# Designing a nanobody against 3-hydroxypropanoate dehydrogenase

The target is bacterial 3-hydroxypropanoate dehydrogenase.

Target sequence: MMDFAQLIRERQSVRSYADTPVEPEKLAMLVDAVRLAPSASNAQPWKLVMVDDPVLRGEIAQATFSQAIAFNRFAPQAPVIAVLTIERTRTITQIGGWLKDREYQLIDIGIAAEHLCLQAAELGLGTCMIGWFNEKKIKHLLRIPRGTRIGLLVTIGYPAEGYPVRPKVRKETAQMSSFNGY

Starting nanobody, numbered sequentially along its chain: QVQLQESGGGLVQAGGSLRLSCAASGNIRNFIQTGWYRQAPGKERELVASIIADDEIYYADSVKGRFTISRDNAKNTVYLQMNSLKPEDTAVYYCAAFEFKGGTFWNSEKSLRGYWGQGTQVTVSS

A model of the two together, with the target as the first chain:
């Protein structure tokens, strides 16, 4: 078991995957990590769709790139793709704050997705969040309702043999943080 | 507004080498993807090689092992080193760069802005 400081250093976007299937037990742990994520007003505004069927997963992957755009062309390598939807809350406040609620829901989706990615890294899996995709096609493939939006996708699998842990390029602490004032 | 200018094309014999350059007027680190595309007569434009973000590189299967993409951030320039050239590599080569238009993560066709160069001819004779 990896200490948390190590985990956040080693978690990275993995864009090359081994053919090794992901064990159902590990997938269940990833689902549970998402389920335990916090959210505004505990709204839990997500549904997680895990896609591990090779044909359907392949069709989802194909919807993440185009002839001209290559930055998700690694996606077909991943044996599992998770789809996180943005679910409407049924709370009393929903009517007057729909657009504002969606901004909070995107924060919530990001937290849930990082729970998944951190848990995956702890289990020896690699992940990559995908934010560019043909939403209409994916909704059709998964029978996602017309009014429901997809927040992001996550590729999941064992990193390819020899996949490096890359140095993190980050702003200096003084550039990105301060105390008691901007 | 970003402008891209290709250079380095020309006529070369099969087995030879060429190096293409793409000079950008803007900071190339700001693009989500920068790459080289080619279009042979009567064919659709195809992606040859690209640099994604800073570290990830894509090559089409037809050029793997023969072509190398690189960039020089100080010069705002992307290069394509083309070795072991074949007549099938004959095409107009275009440099292109893509950036997000304002932060939407879905509806992929409308979320990106692409900039294209004018193209440079590469002709490989036997």
């Amino acid at each position: 078991m990896m200490d948390f400081a190590q985990l956040i250093r080693e978690r990275q976007s993995v864009r090359s995957y081994a053919d090794t299937p992901v064990e159902p037990e590990k997938l269940a742990m990833l689902v549970d990590a998402v389920r335990l994520a916090p959210s505004a007003s505990n709204a839990q505004p997500w549904k997680l769709v895990m896609v591990d069927d090779p044909v359907l997963r392949g069709e989802i992957a194909q919807a993440t790139f185009s002839q001209a755009i290559a930055f998700n062309r690694f996606a077909p390598q991943a044996p599992v793709i998770a789809v996180l939807t943005i679910e409407r809350t049924r709370t009393i406040t929903q009517i007057g704050g729909w657009l504002k609620d969606r901004e909070y829901q995107l924060i919530d989706i990001g937290i849930a997705a990082e729970h998944l990615c951190l848990q995956a890294a702890e289990l020896g899996l690699g992940t990559c969040m995908i934010g560019w995709f043909n939403e209409k096609k994916i909704k059709h493939l998964l029978r996602i309702p017309r009014g429901t939006r997809i927040g992001l996708l996550v590729t999941i699998g064992y990193p390819a043999e020899g996949y490096p842990v890359r140095p993190k390029v980050r702003k200096e602490t003084a550039q990105m943080s301060s105390f008691n004032g901007y | 507004q970003v402008q891209l200018q290709e250079s380095g094309g020309g006529l070369v014999q099969a087995g030879g080498s060429l190096r293409l350059s793409c000079a950008a007027s803007g900071n190339i680190r700001n693009f989500i993807q920068t790459g080289w595309y080619r279009q042979a007569p009567g064919k659709e434009r195809e992606l040859v090689a690209s640099i994604i973000a800073d570290d990830e590189i894509y090559y089409a299967d037809s050029v793997k092992g023969r072509f190398t993409i690189s960039r020089d951030n100080a010069k705002n320039t992307v290069y394509l080193q083309m070795n072991s050239l074949k007549p099938e590599d004959t095409a107009v080569y275009y440099c292109a760069a893509f950036e997000f238009k304002g932060g939407t993560f879905w509806n992929s066709e409308k979320s990106l802005r692409g900039y294209w160069g004018q193209g440079t001819q590469v002709t490989v004779s036997s």

All structures and binding effects described here come from computation rather than experiment.

## I32V, E56D and F98S

What happens when these three binder side chains shrink?

The candidate is predicted to bind far worse. In the starting design, Ile32 (CDR1), Glu56 (CDR2) and Phe98 (CDR3) rest against the target's Phe71, Arg15 and Ile69, respectively. The candidate has no reliable pose, so lost hydrophobic packing is only a plausible cause.

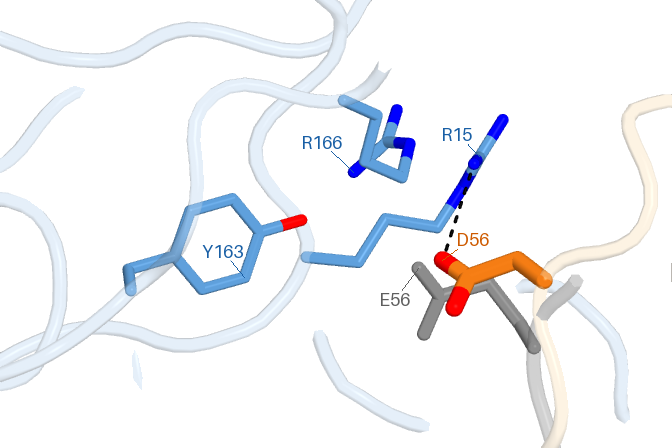
E56D near target Arg15, Tyr163 and Arg166, with the old side chain gray, the new one orange and target residues blue. The close-ups each come from a single predicted structure, whose polar contacts are dashed; the text follows the consensus of the predictions, so the two can differ.

## S50K, I52V and S108I

How do two CDR2 changes and a CDR3 isoleucine fare?

Predicted affinity falls sharply. Originally, binder Ser50 grazes target Ala70, Ile52 packs against Ala70 and Phe71, and Ser108 lies against target Trp132 and Phe133, its backbone hydrogen-bonding to Trp132. No convincing complex emerges, and the three effects cannot be separated.

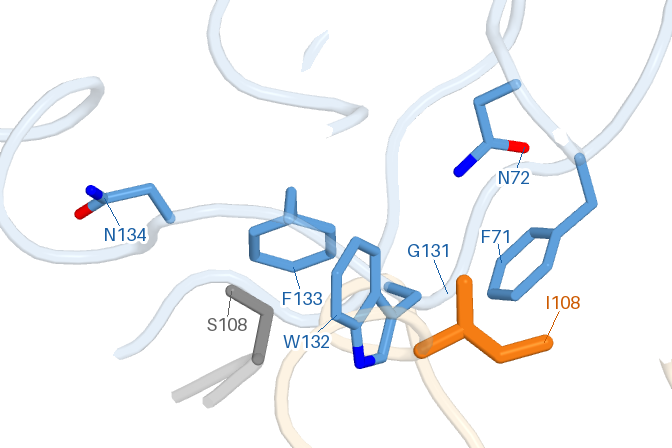
S108I in superimposed designs, near target Gly131, Trp132, Phe133 and Asn134.

## S50K, F98H and S111D

What if the same lysine comes with polar changes in CDR3?

This candidate, too, is predicted to bind much worse, with an uncertain pose. It replaces the binder's Phe98, which packs against target Ile69, and Ser111, which hydrogen-bonds to target Trp132. Charges may be costly beside these nonpolar residues, though no change is tested alone.

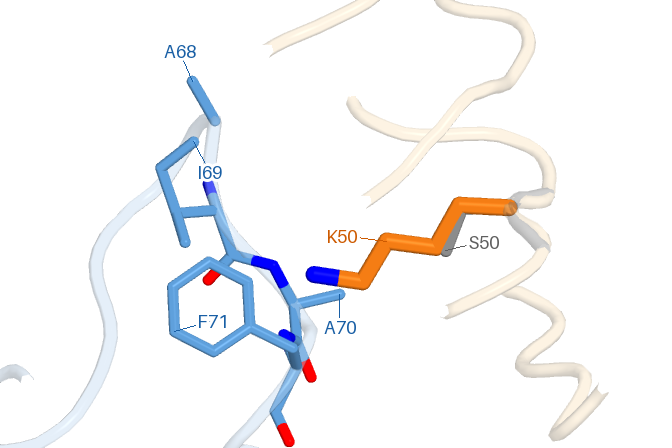
S50K in superimposed designs, near target Ala68, Ile69, Ala70 and Phe71.

## L112Y

What does tyrosine do at CDR3 position 112?

It lowers predicted affinity. The binder's Leu112 nestles against target Ile69, Phe71 and Trp132, a hydrophobic cluster formed by two loops. Tyrosine yields no dependable pose; its rigid ring and hydroxyl may suit that space poorly.

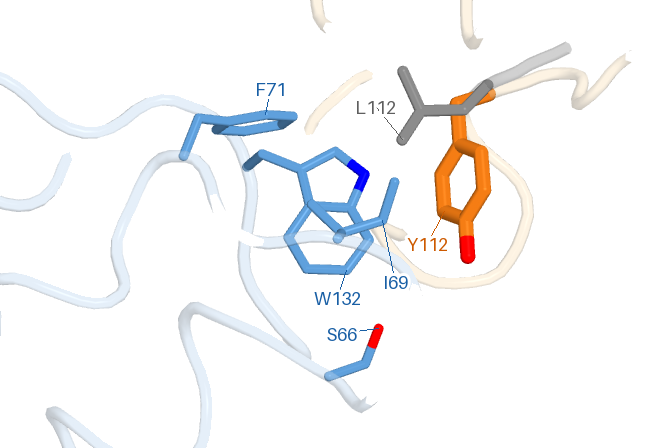
L112Y near target Ser66, Ile69, Phe71 and Trp132.

## A53R, N107G and S108G

How does a CDR2 arginine combine with two CDR3 glycines?

Predicted affinity rises greatly, and this candidate becomes the current lead. Binder Ala53 has no stable contact, whereas Arg53 packs against target Phe71 and Arg15, despite the like charge, and hydrogen-bonds to Phe71's backbone. Binder Asn107 only brushes target Phe133; Gly107 forms a backbone-to-backbone hydrogen bond with target Gly131. Gly108 gives up serine's hydrogen bond and most of its packing.

Elsewhere, binder Phe100 gains target Phe71 and Glu109 gains Trp132, while Leu47 leaves Ala70 and Glu56 leaves Arg15. Glycine's flexibility may help CDR3 settle, but the credit belongs to the set.

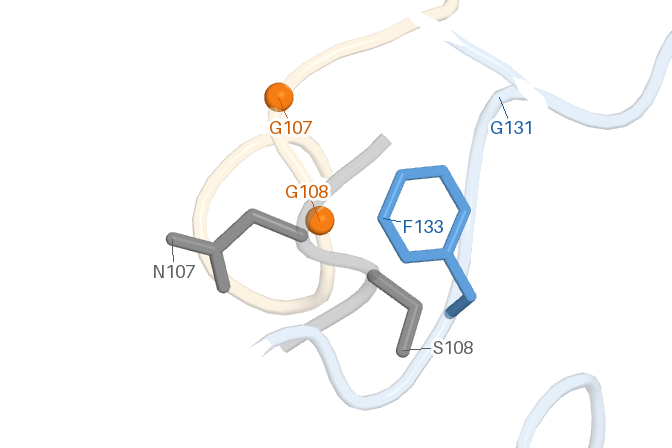
S108G and N107G in superimposed designs, near target Gly131 and Phe133.

## G108M

What does a long side chain do at position 108?

Predicted affinity holds about steady, so the current lead stays. Where binder Gly108 skims target Trp132 and Phe133, methionine packs against both and Asn134. However, binder Phe105 loses target Gly131 and Glu109 loses Trp132, perhaps offsetting the gain.

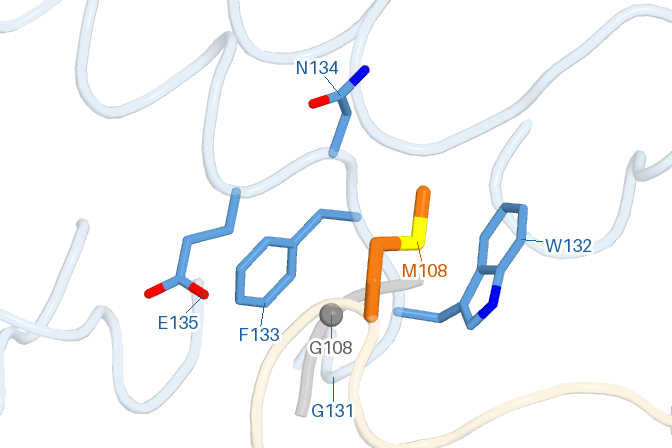
G108M near target Gly131 through Glu135.

## E109W

How does tryptophan compare with glutamate at CDR3 position 109?

The two are predicted to bind about equally, and glutamate stays. Binder Glu109 leans on target Trp132. Tryptophan spreads across target Phe65, Ser66, Trp132, Phe133 and Asn134, adding hydrogen bonds from its backbone to Trp132 and Phe133. The contacts do not explain why this brings no gain.

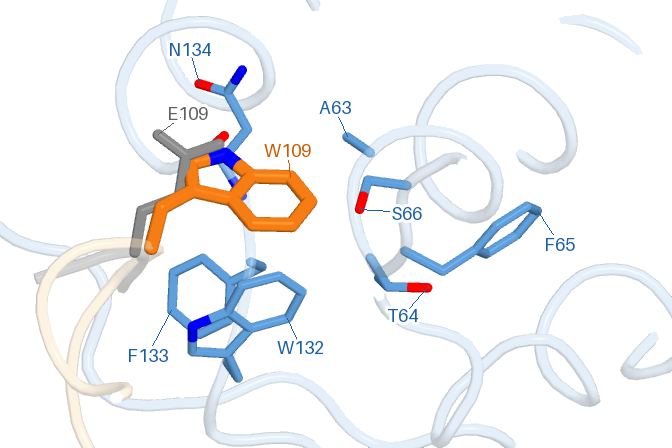
E109W near target Phe65, Ser66, Trp132, Phe133 and Asn134.

## G108V

What about a branched side chain at position 108?

Predicted affinity hardly moves, and glycine stays. Binder Val108 lacks even glycine's light touch on target Trp132 and Phe133, and the Phe105 and Glu109 contacts vanish as they do with methionine. Those contacts therefore seem to matter little.

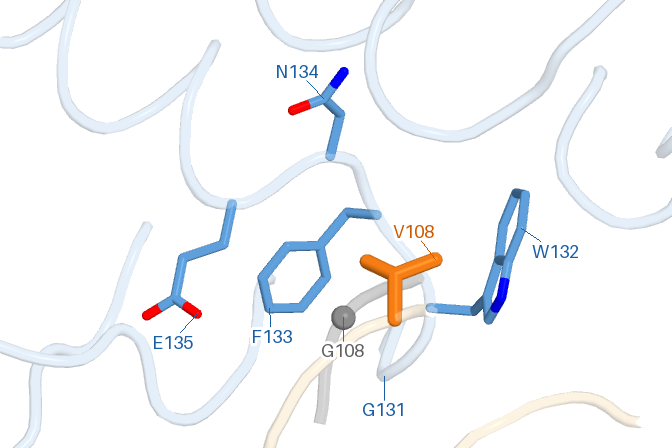
G108V near target Gly131 through Glu135.

## Q33D, D55N and E109L

What follows from one change in each CDR?

The candidate is predicted to bind far worse. Binder Gln33 hydrogen-bonds to the target backbone at Ala68, Ala70 and Phe71; the shorter aspartate, a poor donor, keeps only the Ala70 bond. Binder position 55 makes no lasting contact either way, and Leu109 packs against target Arg149 instead of Trp132.

Binder Arg53 also loses its packing against Phe71, although Glu56 gains a salt bridge with target Arg15. The lost Gln33 bonds are a likely but unproven cause.

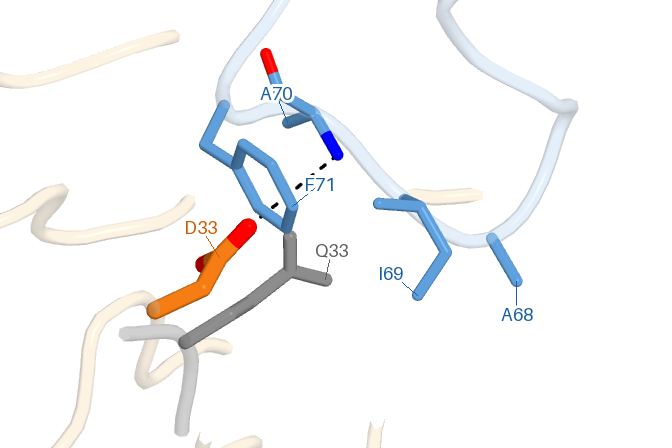
Q33D near target Ala68, Ile69, Ala70 and Phe71.

## G108A

Does a single methyl group matter at position 108?

Predicted affinity is essentially unchanged, so the current lead stands. Binder Ala108 just brushes target Phe133, whereas glycine also brushes Trp132. With methionine and valine equally neutral, the position appears tolerant.

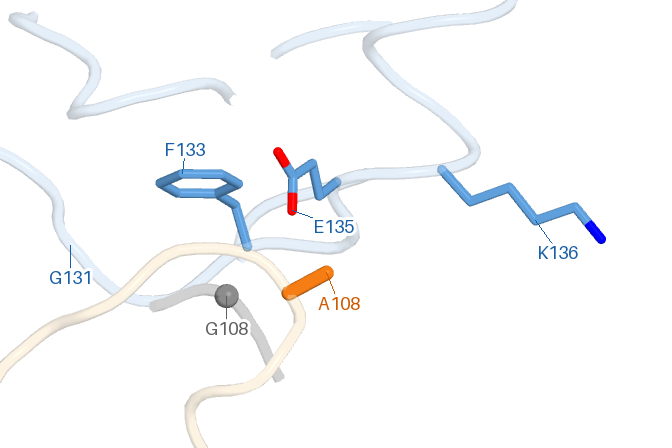
G108A near target Gly131, Phe133, Glu135 and Lys136.

## Y58H, F100Y and L112K

How do more polar residues fare at these three positions?

Predicted affinity drops steeply. In CDR2, binder Tyr58 packs against Arg73 in a target helix, which histidine scarcely reaches. Binder Phe100 and Leu112 both press on target Phe71 and Trp132, with Leu112 also on Ile69; neither replacement holds a steady contact. A hydroxyl and a charge probably suit this oily patch poorly.

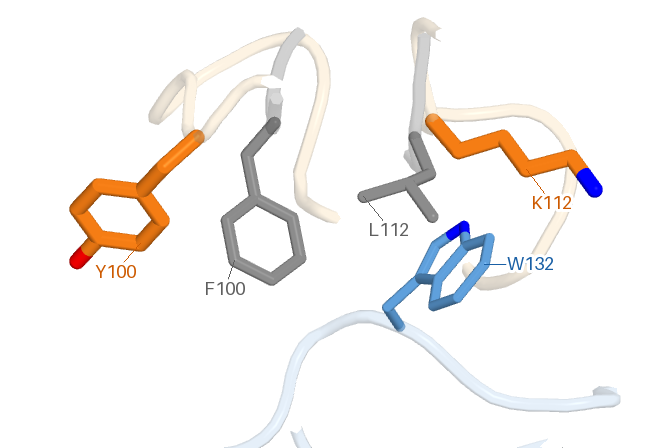
F100Y and L112K in superimposed designs, near target Trp132.

## R53Y

What happens when tyrosine replaces the CDR2 arginine?

The candidate is predicted to bind much worse. Binder Tyr53 only grazes target Arg15, losing arginine's packing and its hydrogen bond to the backbone of target Phe71. A long, flexible donor here seems worth more than relief from charge repulsion.

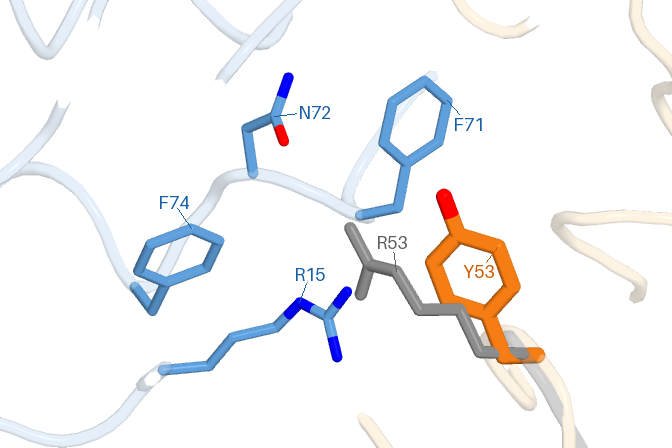
R53Y near target Arg15, Phe71, Asn72 and Phe74.

## L112F

How does a purely hydrophobic ring perform at position 112?

Predicted affinity falls a long way. Binder Phe112 keeps leucine's contacts with target Ile69 and Trp132 but misses Phe71. Binder Arg53 also stops packing against Phe71, and Glu109 against Trp132. Since both phenylalanine and tyrosine do worse, leucine's shape probably matters beyond its hydrophobicity.

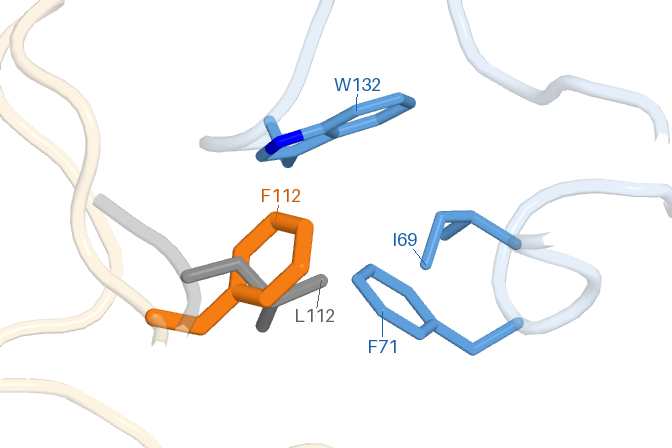
L112F near target Ile69, Phe71 and Trp132.

## E56R

What does reversing the charge at CDR2 position 56 do?

The candidate is predicted to bind better and becomes the current lead. Binder Glu56 has no persistent contact by now, whereas Arg56 packs against target Arg15 and hydrogen-bonds to the backbone of target Phe71.

Binder Arg53 moves off Arg15, and Asp54 forms a salt bridge with it, which may offset the like charge of Arg56. Binder Gln33 also gains packing against target Ile69, while Ile52 loses Ala70.

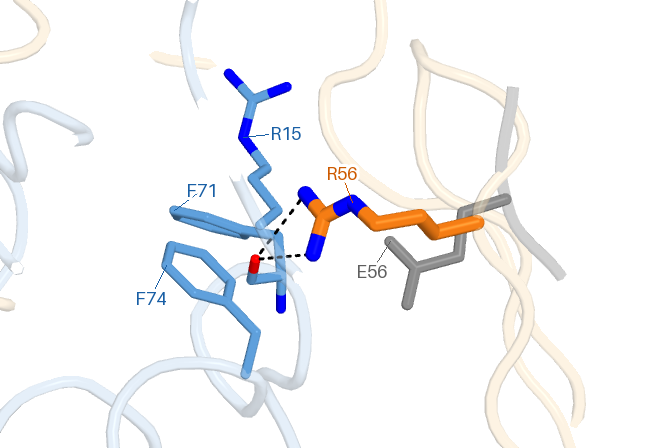
E56R near target Arg15, Phe71 and Phe74.

## R56Y, Y58T and F105Y

What comes of removing one tyrosine and adding two?

A large fall in predicted affinity follows. Binder Tyr56 packs against target Arg15, Phe71 and Phe74, but hydrogen-bonds to the backbone of Phe74 instead of Phe71. Binder Thr58 loses tyrosine's packing against target Ala70 and Arg73, and Tyr105 loses a faint contact with target Gly131. Binder Gln33 also loses its bond to Phe71, so weaker anchoring on that loop may contribute.

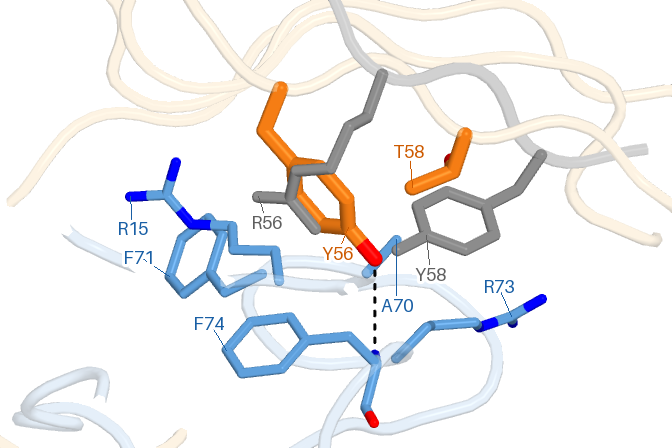
R56Y and Y58T near target Arg15, Ala70, Phe71, Arg73 and Phe74.

## I32R, I52N and L112H

How does the binder respond when three aliphatic residues turn polar?

It is predicted to bind far worse. Binder Ile32, Ile52 and Leu112 all pack against target Phe71. The candidate has no trustworthy pose, but stripping that ring of its nonpolar neighbors is a reasonable explanation.

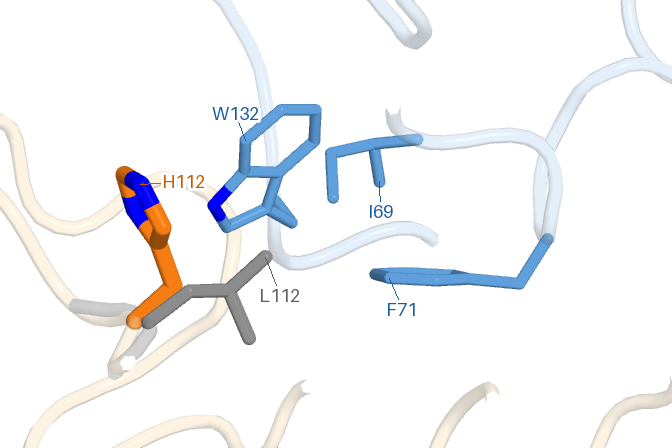
L112H in superimposed designs, near target Ile69, Phe71 and Trp132.

## I52K, F98R and S111R

What is the effect of three added positive charges?

Predicted affinity falls sharply, and the current lead stays. Binder Ile52 and Phe98 cover target Phe71 and Ile69, while Ser111 lightly touches Trp132. The new pose is unresolved; long, charged side chains are probably ill matched to this hydrophobic surface.

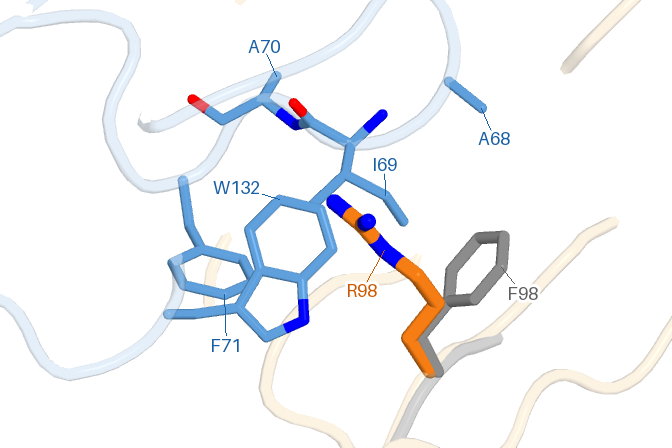
F98R in superimposed designs, near target Ile69, Phe71 and Trp132.

## The final design

The best design carries A53R, E56R, N107G and S108G. It has a confidently modelled interface and is predicted to bind far better than the start.

Final sequence: QVQLQESGGGLVQAGGSLRLSCAASGNIRNFIQTGWYRQAPGKERELVASIIRDDRIYYADSVKGRFTISRDNAKNTVYLQMNSLKPEDTAVYYCAAFEFKGGTFWGGEKSLRGYWGQGTQVTVSS

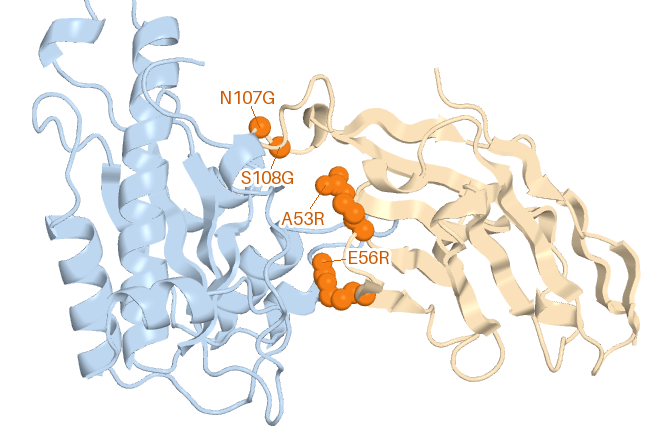
The whole final complex, with the target pale blue, the binder pale orange and side chains that differ from the start as orange spheres.

## What this target wants

The predictions favor hydrophobic cover for target Ile69, Phe71 and Trp132, supplied by binder Ile32, Ile52, Phe98, Phe100 and Leu112. Only position 112 is tested alone, and there leucine beats both aromatic replacements.

They also favor hydrogen-bond donors facing the target backbone from Ala68 to Phe71: binder Gln33, framework Tyr37 and Arg56. Arg53 is strongly preferred to tyrosine, although its own contacts fade once Arg56 arrives. Binder Asp54 pairs with target Arg15, and Tyr58 supplies a ring against target Ala70 and Arg73.

In CDR3, the glycines arrive as part of a favorable set, but position 108 also accepts alanine, valine or methionine, and extra bulk at 108 or 109 brings no predicted gain. The predictions argue against rings at 112, against combinations that shrink or add polarity to the hydrophobic contacts, and against those that weaken the hydrogen bonds to the target's Ala68–Phe71 loop.